User: What surface does this nanobody cover on its target, a thioesterase from Bacillales?

Target: MFTKQINVRFSECDGLGHVNNTTYYVYMEEARVDLFSLFIPTLDLNEWNLIVASTRCDYLRQVTFAETITVYTWLSRIGSSSMMIEHALQNADGLWVARGQAVMISYDYKDQQATPITADVREILSKHMSAPDGVPDIR

Starting nanobody: EVQLVESGGGLVQPGRSLTLSCAASGFTVSLRNMGWYRQAPGKQRELVAAILGERIKYADSVKGRFTISRDNAKNSIYLQMNSLRPEDTALYYCAAISLSGGRDIYWGQGTQVTVSS

A model of the two together, with the target as the first chain:
Amino acid sequence: MFTKQINVRFSECDGLGHVNNTTYYVYMEEARVDLFSLFIPTLDLNEWNLIVASTRCDYLRQVTFAETITVYTWLSRIGSSSMMIEHALQNADGLWVARGQAVMISYDYKDQQATPITADVREILSKHMSAPDGVPDIR
Amino acid sequence: EVQLVESGGGLVQPGRSLTLSCAASGFTVSLRNMGWYRQAPGKQRELVAAILGERIKYADSVKGRFTISRDNAKNSIYLQMNSLRPEDTALYYCAAISLSGGRDIYWGQGTQVTVSS
């Protein structure tokens, strides 16, 4: 699995000091950058070969400004062209604050078609299929 | 309305330095992916430097000369350009980048950098 620490910014919170629901998707997106680099080592958007087909997020606990969140990312499925990406967000106290998923597709923007995940990338991805202990279920 | 406002461009002699600034406003979600692209006449727009989450990436042609930085409190990014060369002459664009769906890029209007004697 991949791990990413995120510091919550003041601008990411509403007037009550809680992280805006849409911002959790930004945290999950940021946590996927290490995964993106397996497909696009340069991270150059002109070379981009991925599309996100869907995302979801279950909100479990509120998060406030200046908190640190750890995002755990792993794969639950690797298809021919598609992947199910799992996310779990944990606060500094070890409590789960959010649970998410993303469907990602290896994609050729020029031909507008899904492409096979290469054998080299598939081998690396297969090493990231273990969830952290105690992850909440997707509901 | 999303707005990216670049500043700091101008005419500068080779070997000199310039700092570009970009302030972002009007976004409904936090911007964690931002960067600088440039377009010279007759060429395609190319990446110069980007911050993607915690990663910083530079084009090979600017490594060691340019430095990207961010001020999260001001929703701003900067490009310090040292040892400028005539081939750095281009229209420089600030970009806000969303990878949530595909690769959505929100562009500024650009600021011109001209390096000539």

Model: It mainly covers an acidic helix bearing target Glu29, Glu30 and Asp34, and the following loop with Leu43, Leu45 and Trp48. Numbering is sequential along each chain, rather than by an antibody scheme. All structures and binding effects here are computed, with no experimental test behind them. Each round is compared with the incumbent, the best design so far.

User: Does I105P reduce binding to the target?

Model: Yes, it reduces predicted binding. Binder Ile105, in CDR3, rests against target Leu45, whereas the proline variant has no reliable placement. Proline may sacrifice that hydrophobic contact or distort the backbone.

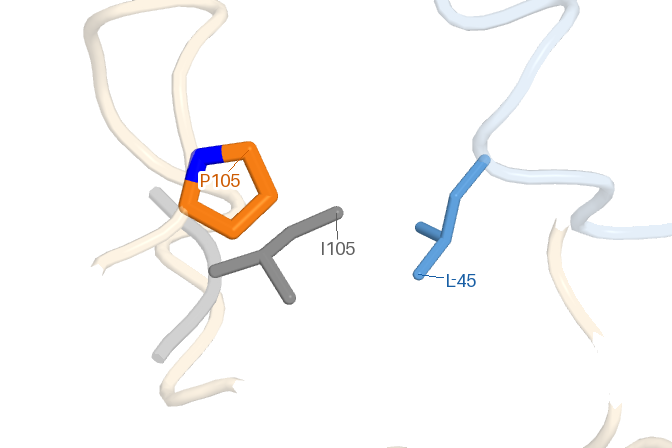
I105P near target Leu45, with the old side chain gray, the new one orange and target residues blue. Only one of the repeated predictions is pictured each time, with dashes for its possible hydrogen bonds; some don't hold up in repeat predictions, and the text doesn't count them.

User: Choose one label for R32Y: beneficial, detrimental, or neutral.

Model: Detrimental, by prediction. In CDR1, binder Arg32 forms salt bridges with target Glu12 and Glu30 and hydrogen-bonds to the Asn7 backbone. With tyrosine the docking becomes uncertain, plausibly because a neutral ring cannot replace the charge pairing.

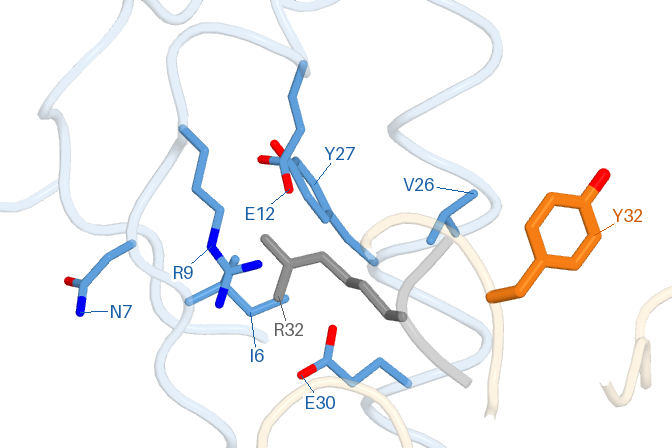
R32Y with target Asn7, Arg9, Glu12, Tyr27 and Glu30.

User: What's the likely effect of I97D?

Model: Likely a loss in binding. Ile97 in the binder's CDR3 packs against target Leu45, and aspartate leaves no dependable model of the complex. A carboxylate probably cannot reproduce isoleucine's fit against that nonpolar side chain.

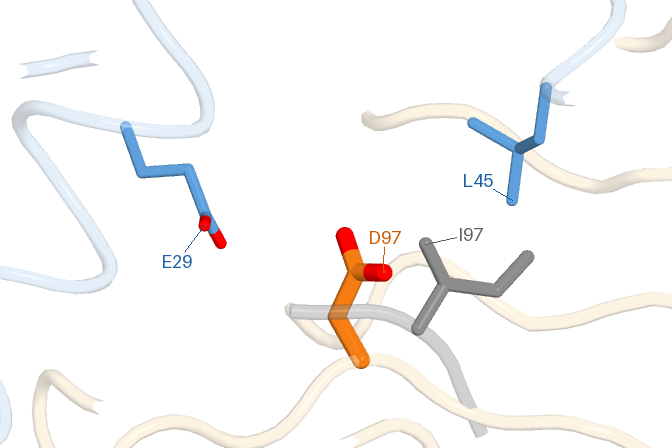
I97D laid onto the earlier pose, with target Glu29 and Leu45.

User: Does S100F weaken binding?

Model: Yes, it is predicted to. Binder Ser100, in CDR3, hydrogen-bonds to target Glu29 through both backbone and side chain. The phenylalanine variant finds no convincing pose, which suggests that the small hydroxyl group matters.

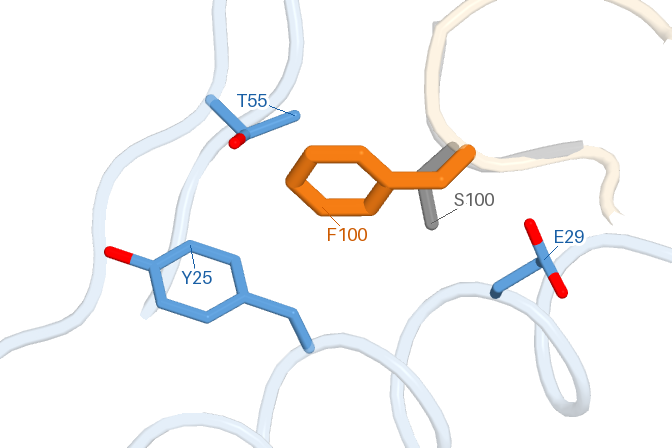
S100F with target Tyr25, Glu29 and Thr55.

User: Is S98E beneficial, detrimental, or neutral?

Model: Detrimental in the model. Binder Ser98, in CDR3, only grazes target Glu29, yet glutamate here leaves the binding mode unresolved. With little contact to lose, repulsion between the acids or added bulk is a possible cause.

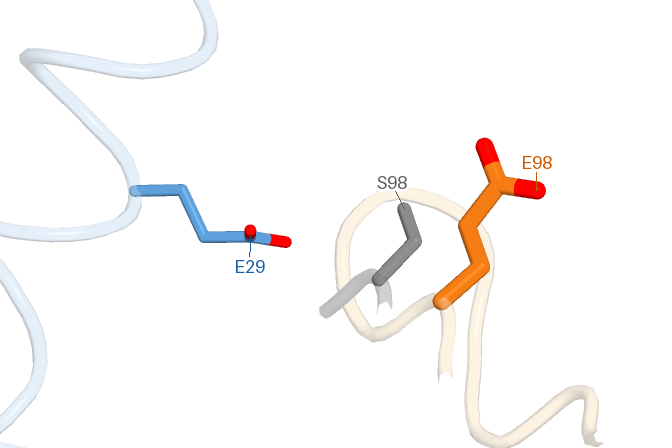
S98E beside target Glu29.

User: What should I expect from S30N?

Model: Likely no real change in binding. Binder Ser30, in CDR1, hydrogen-bonds to target Glu12. Asparagine, also a polar donor, keeps that bond and adds packing against target Val26 to no evident advantage. The starting design remains the incumbent.

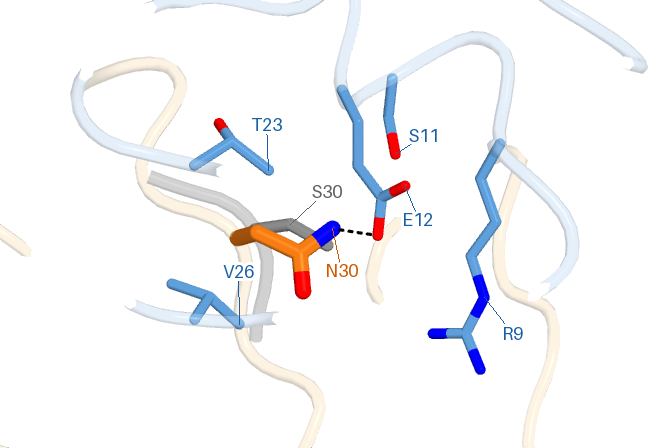
S30N with target Arg9, Glu12 and Val26.

User: Do R32Y and G53Q together reduce binding?

Model: Yes, predicted binding falls. Binder Gly53, in CDR2, has only a glancing contact with target Glu30, while binder Arg32 supplies salt bridges. The double variant cannot be placed with confidence. Since R32Y is already unfavorable alone, glutamine's own effect is unknown.

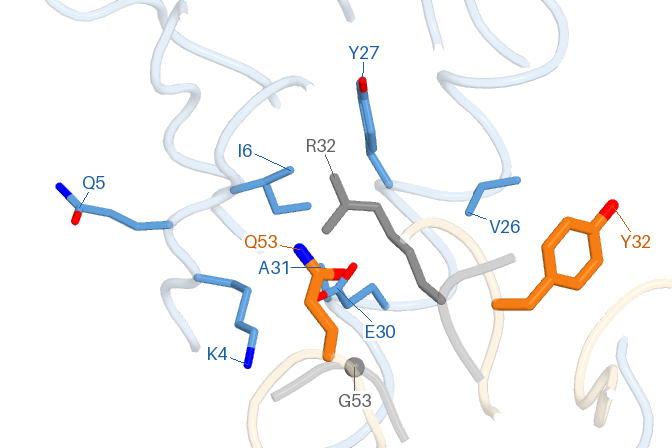
R32Y and G53Q laid onto the earlier pose, with target Lys4, Tyr27 and Glu30.

User: Which label fits S100E: beneficial, detrimental, or neutral?

Model: Detrimental, as computed. Binder Ser100's bonds to target Glu29 give way to an uncertain pose. Like phenylalanine, glutamate is larger and lacks the hydroxyl donor, which could explain both losses. Its charge may also repel the target's acid.

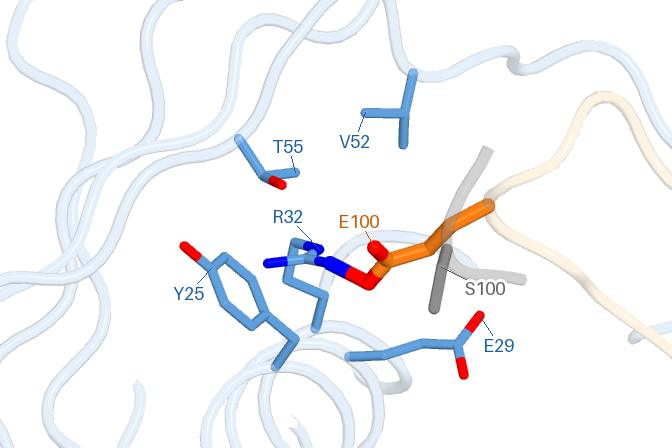
S100E with the target's Tyr25, Glu29, Arg32, Val52 and Thr55.

User: What's the likely effect of L99P?

Model: A loss in binding is expected. Binder Leu99, in CDR3, lies against target Glu29, Phe36 and Trp48, and its backbone hydrogen-bonds to Glu29. No trustworthy pose emerges with proline, perhaps because it lacks both leucine's reach and a backbone NH.

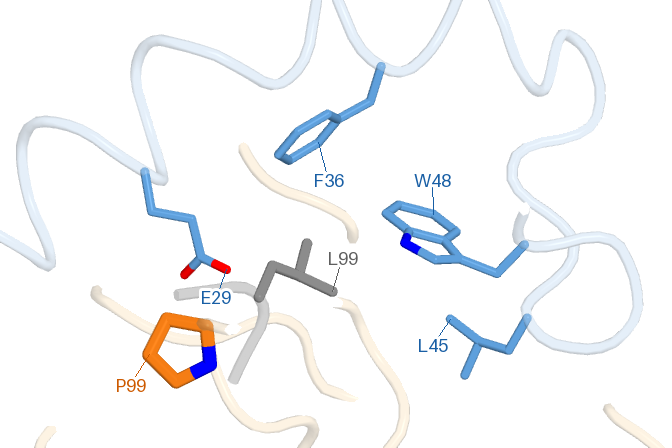
L99P with target Glu29, Phe36, Leu45 and Trp48.

User: Does I97L reduce binding?

Model: Yes, in the prediction it does. Binder Ile97 contacts target Leu45, but leucine yields no settled arrangement. As both aspartate and leucine lose here, the position seems to depend on isoleucine's beta-branched shape as well as any hydrophobic contribution.

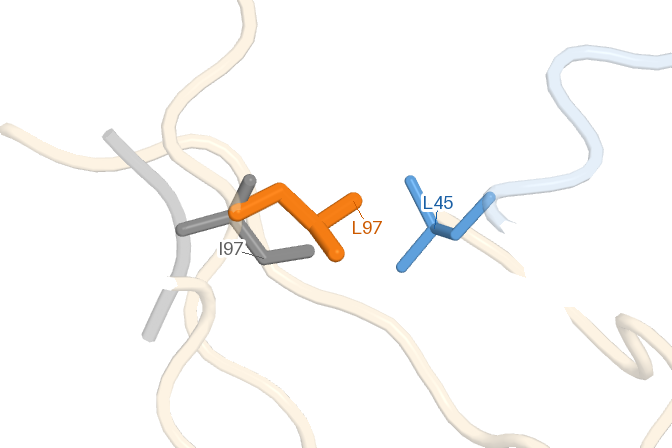
I97L beside target Leu45.

User: Choose a label for N33L: beneficial, detrimental, or neutral.

Model: Beneficial, by prediction. Binder Asn33, in CDR1, hydrogen-bonds to target Glu29, whereas leucine nestles against target Leu43, Leu45 and Trp48. The pose shifts. Binder framework Tyr37 now hydrogen-bonds to target Asp44 and the Leu45 backbone, and also packs against Leu45. Binder Arg32 gives up its contacts with target Asn7 and the like-charged Arg9.

Covering the hydrophobic loop appears to be worth more than the lost polar bonds. N33L is carried forward in the new incumbent.

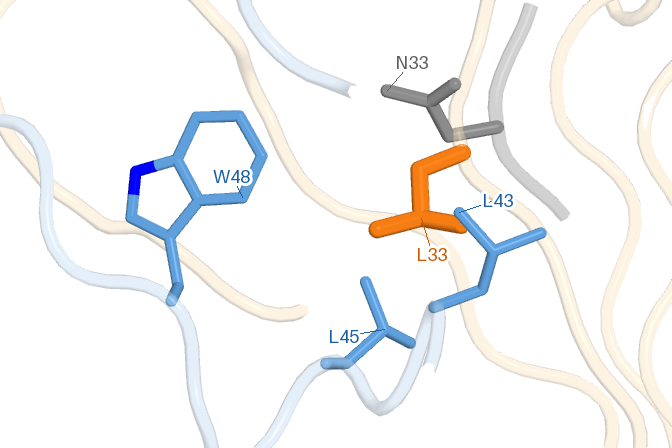
N33L with target Leu43, Leu45 and Trp48, the old binder laid onto the new pose.

User: What is G101S likely to do?

Model: It likely brings a gain in binding. In the shifted pose, binder Gly101 in CDR3 only brushes target Val52, and serine makes no consistent target contact. The contacts do not explain the gain, though replacing glycine could make the loop less flexible. G101S joins N33L in the incumbent.

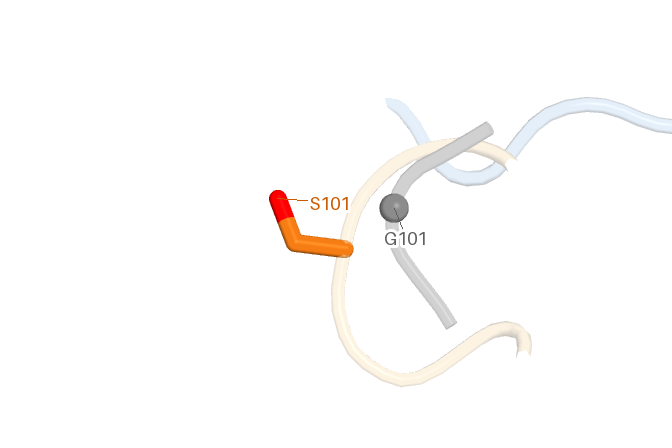
G101S, with no target residue close enough to be drawn.

User: Do R103K and I105F together reduce binding?

Model: No, they increase predicted binding greatly. In the binder's CDR3, Arg103 leans on target Trp48 and Tyr109, and Ile105 on target Leu45. Afterward, Lys103 has no lasting target contact, while Phe105 spans Leu45, Trp48 and Tyr109. Binder Leu99 also reaches target Val52, and binder Asp104 gains packing and a hydrogen bond with target Tyr109.

A broad ring plausibly suits this largely aromatic patch, but neither substitution is tested alone, so the credit belongs to the pair. Both enter the incumbent.

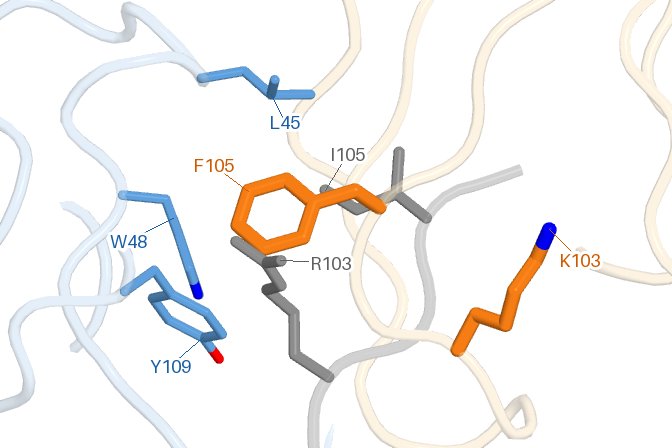
I105F and R103K with target Leu45, Trp48 and Tyr109.

User: Would you call A95M beneficial, detrimental, or neutral?

Model: Strongly detrimental in the model. Binder Ala95, at the base of CDR3, touches target Leu45, and so does methionine. The contacts alone do not account for the drop, but the longer side chain may crowd an already snug spot. Alanine stays.

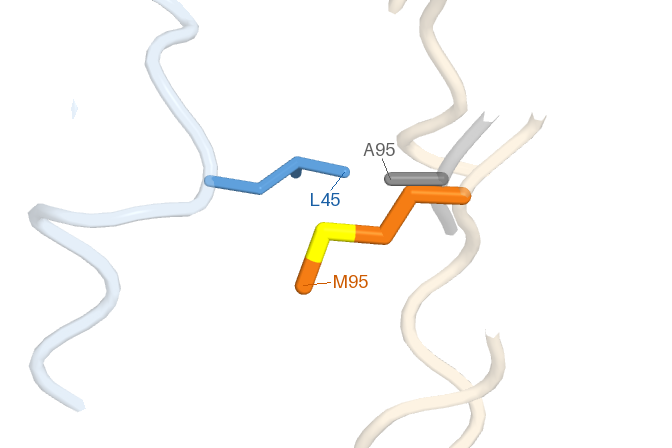
A95M beside target Leu45.

User: What's the likely effect of K57Y?

Model: Binding is expected to hold about level. Binder Lys57, in CDR2, packs against target Leu43, as does tyrosine. Nearby, binder Arg55 trades its salt bridge to target Asp34 and its packing against Ser37 for hydrogen bonds to the target backbone at Ser37 and Ile40, plus contact with Leu43. These changes may cancel out, and the incumbent keeps lysine.

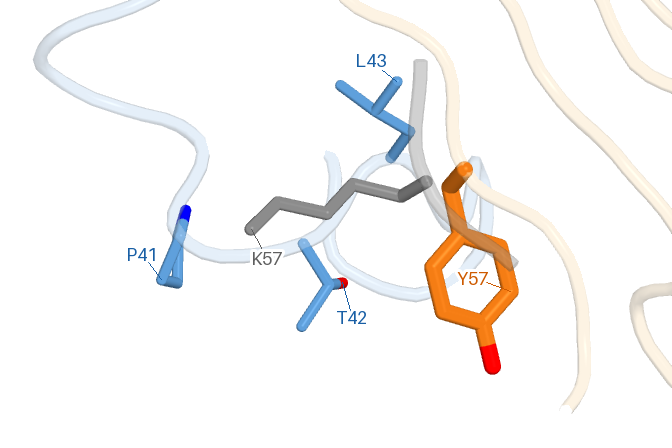
K57Y with target Pro41, Thr42 and Leu43.

User: Does G53F reduce binding?

Model: Yes, predicted binding drops sharply. Binder Gly53, in CDR2, now just skims target Val33. Phenylalanine presses against target Glu30 and Val33, and the pose shifts. Binder Ser101 and Gly102 gain hydrogen bonds to target Val52 and Tyr109, respectively, but binder Leu31 loses target Glu30, and binder Leu52 loses target Phe36 and Ser37. The ring seems to lever its neighbors off the helix, and glycine is retained.

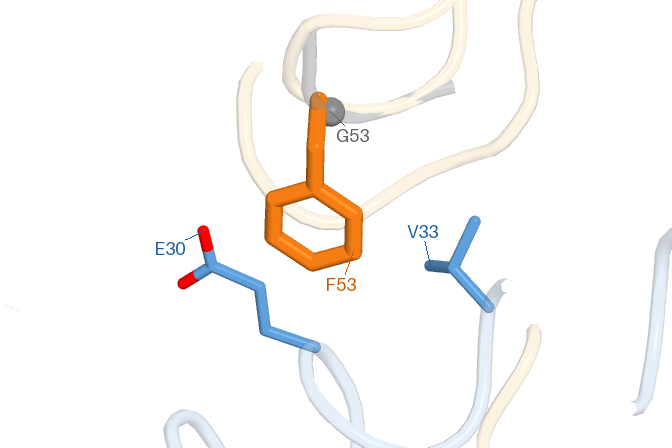
G53F with target Glu30 and Val33, the old binder laid onto the new pose.

User: Which design is best overall?

Model: The one carrying N33L, G101S, R103K and I105F. Its predicted binding is far better than the starting design's, and its interface is modeled with confidence.

Final nanobody: EVQLVESGGGLVQPGRSLTLSCAASGFTVSLRLMGWYRQAPGKQRELVAAILGERIKYADSVKGRFTISRDNAKNSIYLQMNSLRPEDTALYYCAAISLSSGKDFYWGQGTQVTVSS

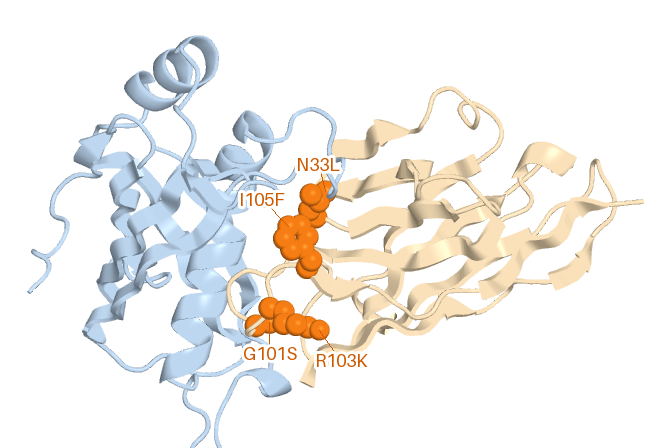
The whole final complex, with the target pale blue, the binder pale orange and side chains that differ from the start as orange spheres.

User: What does this target want from a binder?

Model: The predictions favor well-fitted hydrophobic cover over target Leu43, Leu45, Trp48 and Tyr109. On the binder, that means leucine at 33, isoleucine at 97, leucine at 99 and phenylalanine at 105, the last assessed only alongside Lys103. Binder Tyr37 and Asp104 add hydrogen bonds around this patch, and serine is preferred to glycine at 101 for reasons that remain unclear.

Along the acidic helix, they favor positive charges and hydrogen-bond donors. Binder Arg32 pairs with target Glu29 and Glu30, and binder Arg55 with target Asp34, though that bridge appears exchangeable. Binder Ser100 and the Leu99 backbone hold target Glu29, while binder Leu52 covers the helix's nonpolar Val33 and Phe36.

They disfavor bulk at binder positions 53, 95 and 100, acids at 97, 98 and 100, proline at 99 and 105, and tyrosine at 32. Even leucine for isoleucine at 97 loses. Most of these cautions come from the starting pose, so they may not all carry over to the shifted one.